# Designing a nanobody against a DUF1659 protein

The target is a DUF1659 domain-containing protein from Bacillota.

Target sequence: MALSSTTIATDLVLVMDNGVGASGQVLTKARKYGAVKTTAVNNDIYAVAQIISGLQDQSLVAVQRKDTVEIENF

Starting nanobody, numbered sequentially along the chain: QVQLQESGGGLVQAGGSLRLSCAASAADIHFDVMGWYRQAPGKERAAAAAAFDLLSDLAADSVKGRFTISRDNAKNTVYLQMNSLKPEDTAVYYCAAYKLGASLYSYWGQGTQVTVSS

The two are predicted to dock like this:
């Protein structure tokens, strides 16, 4: 008997600069890209995020990876 | 040495279509991303569309529904189908190819002119 975990989905989230609000607060906007290969390594995820940010009119603030992990008992 | 060669540019009336092609000369190299950028007179170069191994192909919001990217990996070639062209699409279109890794390596073509007349 052993517990195991498998990543079954990966989403890429780009946190984009969205300007400054009326009170001077920094605003951000998240853009989510689904169906990313679950085997992708973080160096490649980050590089792809930089390329995608070139498709946007907003600056990239942060890169996030959201994994859905299934836990199973064998 | 990688070389990218664009073709298919030209003059077209508004509402018309063009298909751009870009072939990479390095048959032994698989590029993880291939894409198209454009630079209109007096503006900065902006991304138009990109095709990725890791996720679905993307297009800039300004051209979504009008431009479609596709690629032929066997030929190291990327295509941009441009439909419903508008005068504001007038620009030099550059092909780009990317190899992912510890460093991001990018390769660029010389550009092809697209002119959309009203």
């Amino acid at each position: 008997m052993a517990l195991s975990s498998t990543t079954i989905a990966t989403d890429l989230v780009l946190v984009m600069d969205n300007g400054v609000g009326a009170s001077g607060q920094v605003l951000t906007k998240a853009r989510k890209y689904g169906a990313v290969k679950t085997t992708a390594v973080n160096n490649d995820i980050y590089a792809v995020a930089q390329i995608i940010s070139g498709l946007q009119d907003q600056s990239l603030v942060a890169v996030q990876r959201k994994d859905t992990v299934e836990i199973e008992n064998f | 040495q990688v070389q990218l060669q664009e073709s298919g540019g030209g003059l077209v009336q508004a509402g018309g279509s063009l298909r751009l092609s870009c072939a990479a000369s390095a048959a032994d190299i698989h590029f993880d991303v291939m894409g198209w950028y454009r630079q209109a007179p007096g503006k900065e170069r902006a991304a138009a569309a990109a095709a990725f191994d890791l996720l679905s192909d993307l297009a800039a919001d300004s051209v979504k529904g009008r431009f479609t990217i596709s690629r032929d990996n066997a030929k190291n070639t990327v295509y941009l189908q441009m439909n419903s062209l508008k005068p504001e699409d007038t620009a030099v279109y550059y092909c780009a190819a990317y190899k992912l890794g510890a460093s991001l390596y990018s390769y660029w073509g010389q550009g092809t002119q697209v002119t959309v007349s009203s």

All structures and binding outcomes here are computed predictions, not measurements.

## 1. F52L and L100K

True or false: with F52L and L100K, the nanobody binds less well than its parent, the best design so far.

Prediction: True, it binds far less well. In the parent, F52 in CDR2 rests against the target's helical V48, I51 and I52, while L100 in CDR3 touches target D44. This candidate finds no reliable binding position, and either mutation could be responsible.

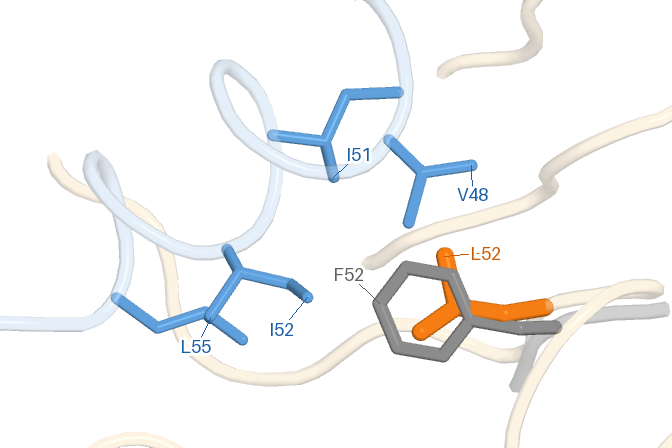
F52L near target V48, I51, I52 and L55, with the old side chain gray, the new one orange and target residues blue. These views use one predicted model apiece and draw its polar contacts as dashes; the discussion ignores those that don't recur across predictions.

## 2. F52Q

Assess whether F52Q damages binding to the target.

Prediction: It does, severely. The model can no longer place the nanobody with confidence. Target V48, I51 and I52 form a greasy patch that probably suits a phenyl ring much better than a polar amide.

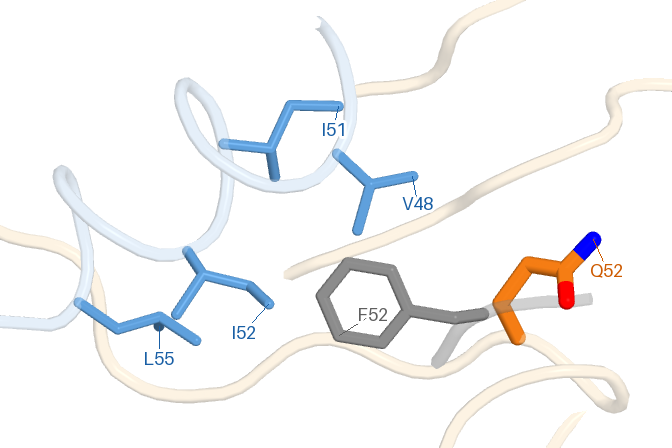
F52Q laid onto the parent's pose, beside target V48, I51, I52 and L55.

## 3. D53I and L55V

Do D53I and L55V cost us anything in binding?

Prediction: Yes, a great deal, and no convincing complex emerges. In the parent's CDR2, D53 only grazes target K37, and L55 leans on target Y33. Valine may be too short here, but its effect cannot be separated from that of D53I.

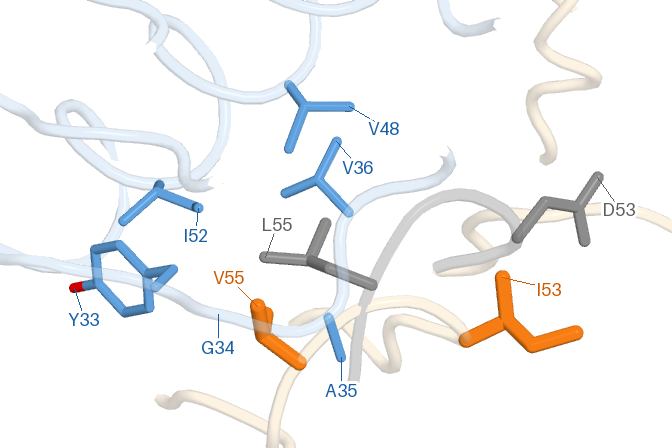
L55V and D53I, with target Y33, G34, A35, V36, V48 and I52.

## 4. S56P

Does S56P weaken binding?

Prediction: No, it strengthens it. Serine at this CDR2 position has no consistent partner, whereas proline sits against A35 in a target loop. Its ring may also steady CDR2 by restricting the backbone. This candidate becomes the parent.

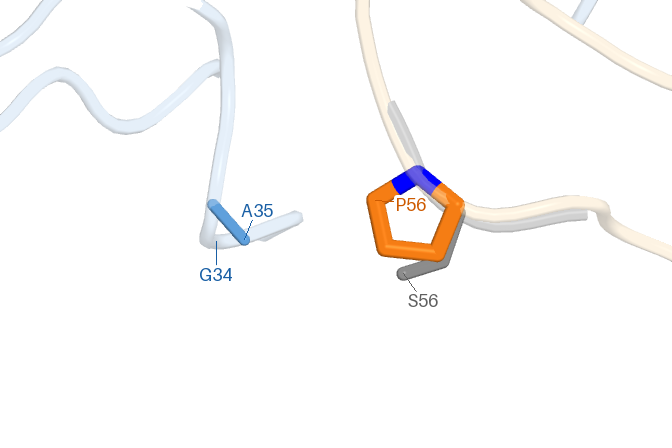
S56P beside target G34 and A35.

## 5. L55M and L104F

Is the candidate with L55M and L104F a better binder than the parent?

Prediction: Yes, it is the better binder. Nanobody L55 touches only target V36 in the current parent, but methionine reaches Y33, V36, V48 and I52. Neighboring L54 trades target A40 for V48, while CDR3 position 104 keeps its contact with target A47. The long, flexible methionine is a plausible source of the gain, though it is not tested alone. Both mutations carry forward.

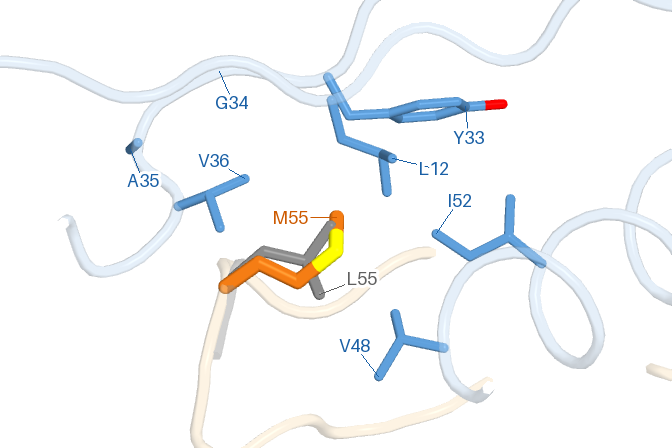
L55M among target L12, Y33, V36, V48 and I52.

## 6. M55N and Y98I

True or false: with M55N and Y98I, the nanobody no longer binds as well as the parent.

Prediction: True, by a wide margin, and its placement becomes uncertain. A short, polar asparagine seems ill suited to methionine's hydrophobic surroundings. However, Y98I also removes the CDR3 ring that lies against target I51, so the cause remains open.

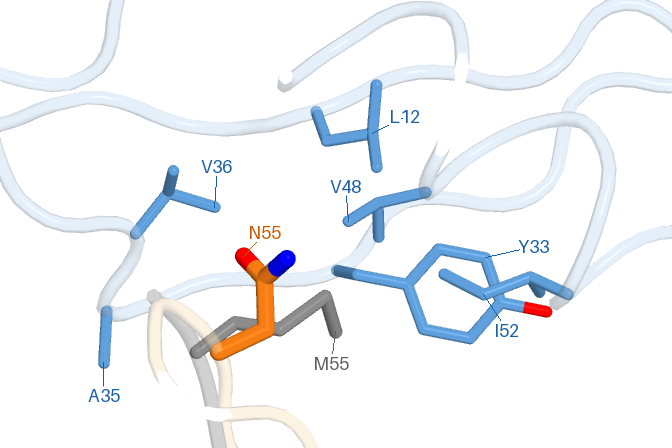
M55N laid onto the parent's pose, near target Y33, V36, V48 and I52.

## 7. L58I and F104P

Assess whether L58I and F104P damage binding.

Prediction: They don't; binding is about the same. At CDR2 position 58, isoleucine keeps leucine's contacts with target Y33, I52 and L55. P104 lets go of target A47, and nanobody M55 loses target V48, so neither contact appears essential. The parent stays.

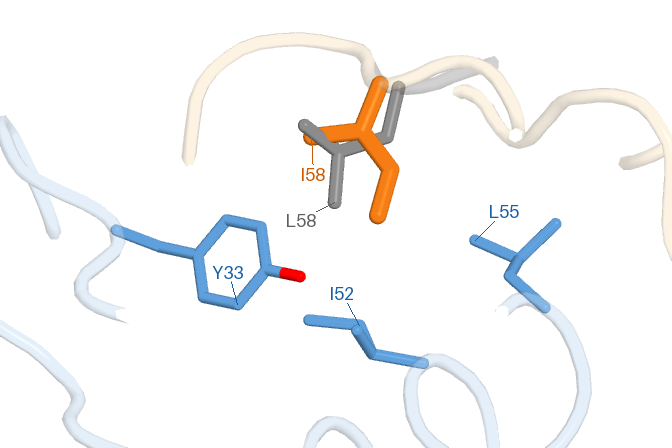
L58I beside target Y33, I52 and L55.

## 8. L100F

Does L100F cost us anything in binding?

Prediction: No, binding holds. Leucine touches only target D44, while phenylalanine extends along the helix to A47, V48 and I51 as well. Nanobody L54 also regains target A40. The extra contacts bring no clear predicted gain, so L100 stays.

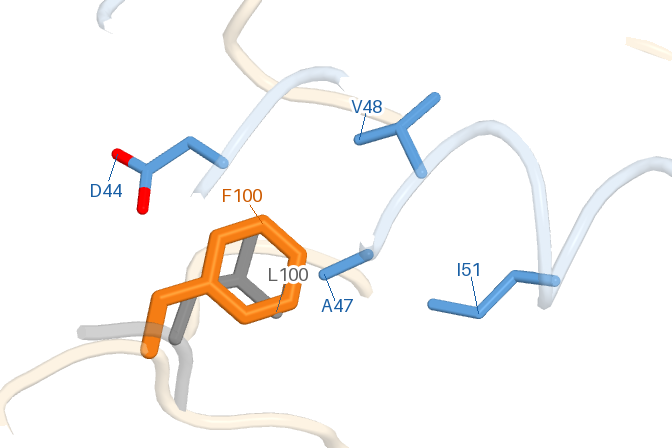
L100F against target D44, A47, V48 and I51.

## 9. P56I

Does P56I weaken binding?

Prediction: Yes, it does. Isoleucine fails to keep proline's contact with target A35, and nanobody M55 slips off target V48. Since both serine and isoleucine fare worse in the model, proline's shape or rigidity probably matters more than hydrophobicity.

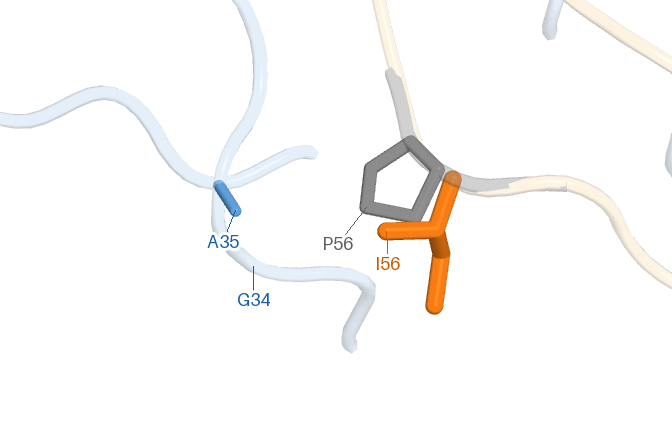
P56I beside target G34 and A35.

## 10. F52Y and G101S

Does the candidate with F52Y and G101S bind better than the parent?

Prediction: No, it is a poorer binder. Y52 keeps target V48 and I52 but loses I51, and S101 gives up glycine's faint contact with target N43 and D44. Nanobody Y37 and L54 gain contacts, but M55 leaves target V48, L58 leaves target L55, and the salt bridge from framework D61 to target R31 breaks. Tyrosine's hydroxyl may be unwelcome on the greasy patch, though G101S could also shift the fit.

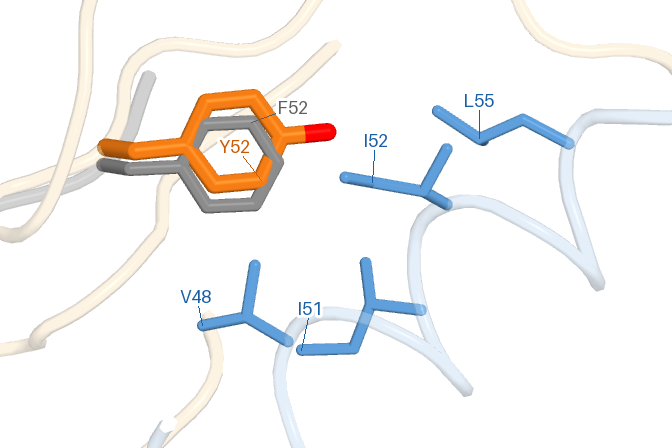
F52Y near target V48, I51, I52 and L55.

## 11. D53Y and Y98R

True or false: with D53Y and Y98R, the nanobody binds less well than the parent.

Prediction: False; it binds about as well. Y53 settles against target K37, which aspartate only brushes. R98 leaves target I51 to touch A47 and form a salt bridge with D44, while nanobody Y105 takes over I51. However, nanobody D32 now sits near the like-charged D44, and L54 and F104 lose their contacts with target V48 and A47, respectively. Gains and losses may cancel, and neither mutation is kept.

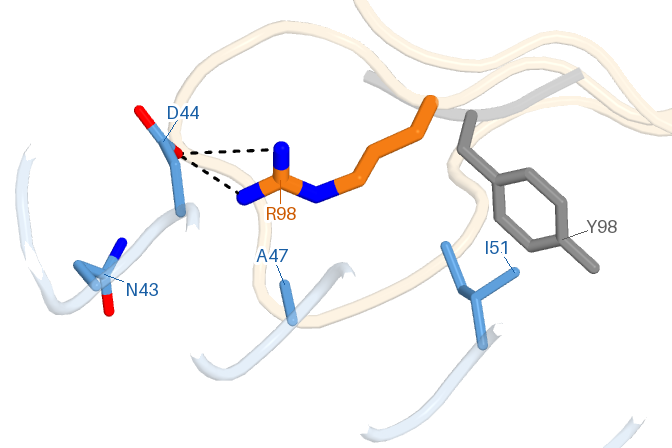
Y98R with target N43, D44, A47 and I51.

## 12. L54I and F104M

Assess whether L54I and F104M damage binding.

Prediction: They don't; binding is stable. I54 retains leucine's contacts with target D44 and V48 and adds A40 and I45. Its backbone hydrogen bond to target K37 survives, as main-chain bonds can when side chains change. M104 only skims target A47 and I51, while nanobody L100 picks up A47. The parent is unchanged.

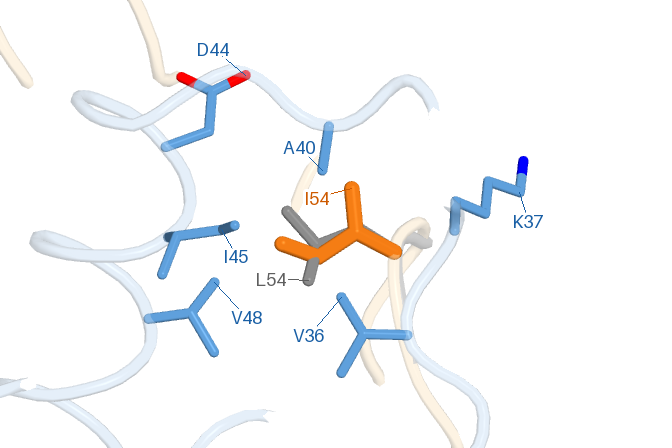
L54I among target K37, A40, D44, I45 and V48.

## 13. D53W and P56T

Do D53W and P56T cost us anything in binding?

Prediction: Yes, the loss is large, and no dependable pose remains. Threonine replaces the proline resting on target A35, while tryptophan adds bulk near target K37. Losing proline probably contributes. Bulk alone is a less convincing explanation, since tyrosine fits at position 53 in candidate 11.

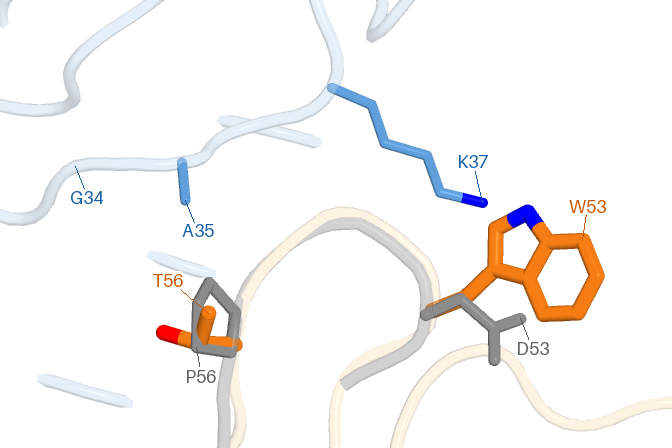
P56T and D53W near target G34, A35 and K37.

## 14. L58M and F104I

Do L58M and F104I weaken binding?

Prediction: Yes, they do. Yet M58 still touches target Y33, I52 and L55, and I104 still touches target A47. Nanobody L54 and L100 even gain target A40 and A47, respectively. The contacts do not explain the decline.

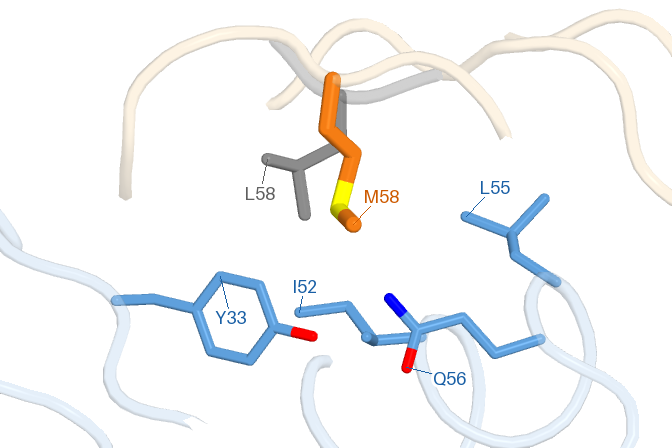
L58M beside target Y33, I52, L55 and Q56.

## 15. V33I

Is the V33I candidate a better binder than the parent?

Prediction: No, they are on par. Either side chain at this CDR1 position meets target I51, while nanobody L54 swaps target V48 for A40. The extra carbon seems to add little, so V33 stays.

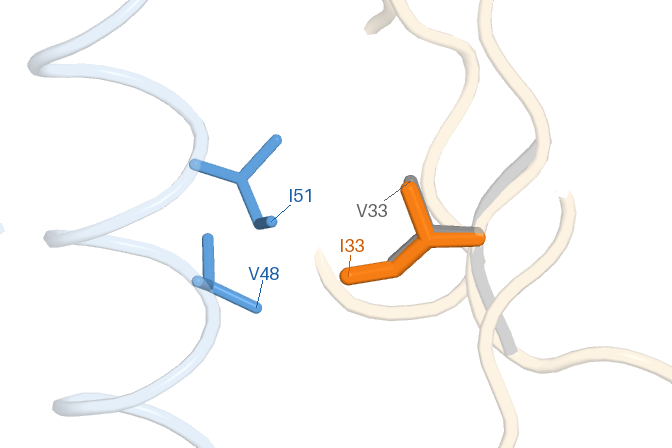
V33I near target V48 and I51.

## 16. L58Q and S103T

True or false: with L58Q and S103T, the nanobody no longer binds as well as the parent.

Prediction: False; it binds better. Q58 keeps target Y33 but gives up leucine's contacts with target I52 and L55. At CDR3 position 103, neither serine nor threonine has a lasting target contact. The contacts do not account for the gain, and neither mutation can be credited alone. Both are kept.

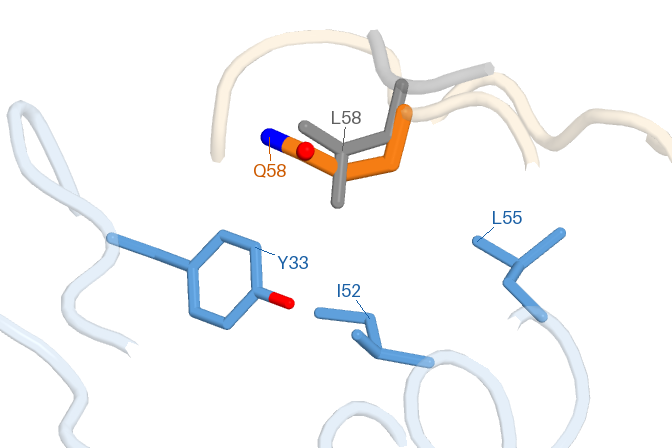
L58Q beside target Y33, I52 and L55.

## What this target wants

The best design is candidate 16, carrying L55M, S56P, L58Q, S103T and L104F. It is predicted to bind far better than the starting nanobody, with moderate confidence in the modelled interface.

Final sequence: QVQLQESGGGLVQAGGSLRLSCAASAADIHFDVMGWYRQAPGKERAAAAAAFDLMPDQAADSVKGRFTISRDNAKNTVYLQMNSLKPEDTAVYYCAAYKLGATFYSYWGQGTQVTVSS

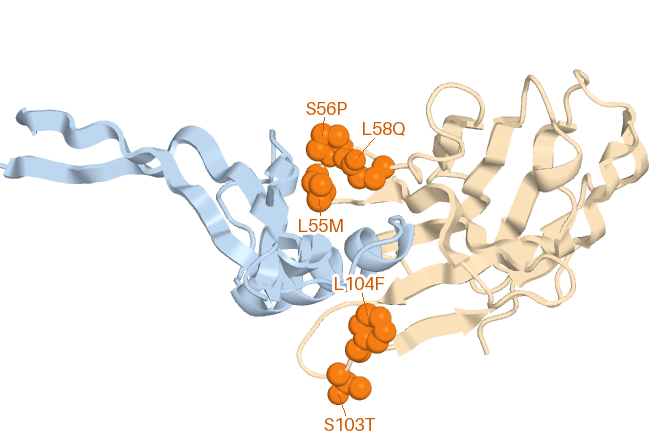
The final complex, with the target pale blue, the nanobody pale orange and side chains that differ from the start as orange spheres.

The predictions favor a hydrophobic CDR2 core: phenylalanine at 52 over target V48, I51 and I52, methionine at 55 reaching target Y33, V36, V48 and I52, and proline at 56 against target A35. Leucine or isoleucine suits position 54, whose backbone bonds to target K37.

Around that core, nanobody V33 and Y98 cover target I51, L100 meets target D44, and G101's backbone bonds to target N43. Framework A47 touches target L55, and D61 pairs with target R31, although nanobody K64 puts a like charge nearby. Position 58 need not be hydrophobic, since glutamine serves beside target Y33, and position 104 accepts varied side chains in some combinations.

The predictions argue against a polar side chain at 52 and against replacing P56. They also suggest avoiding short side chains at 55, though these appear only alongside other mutations. Extra contacts alone, as with L100F, do not ensure better predicted binding.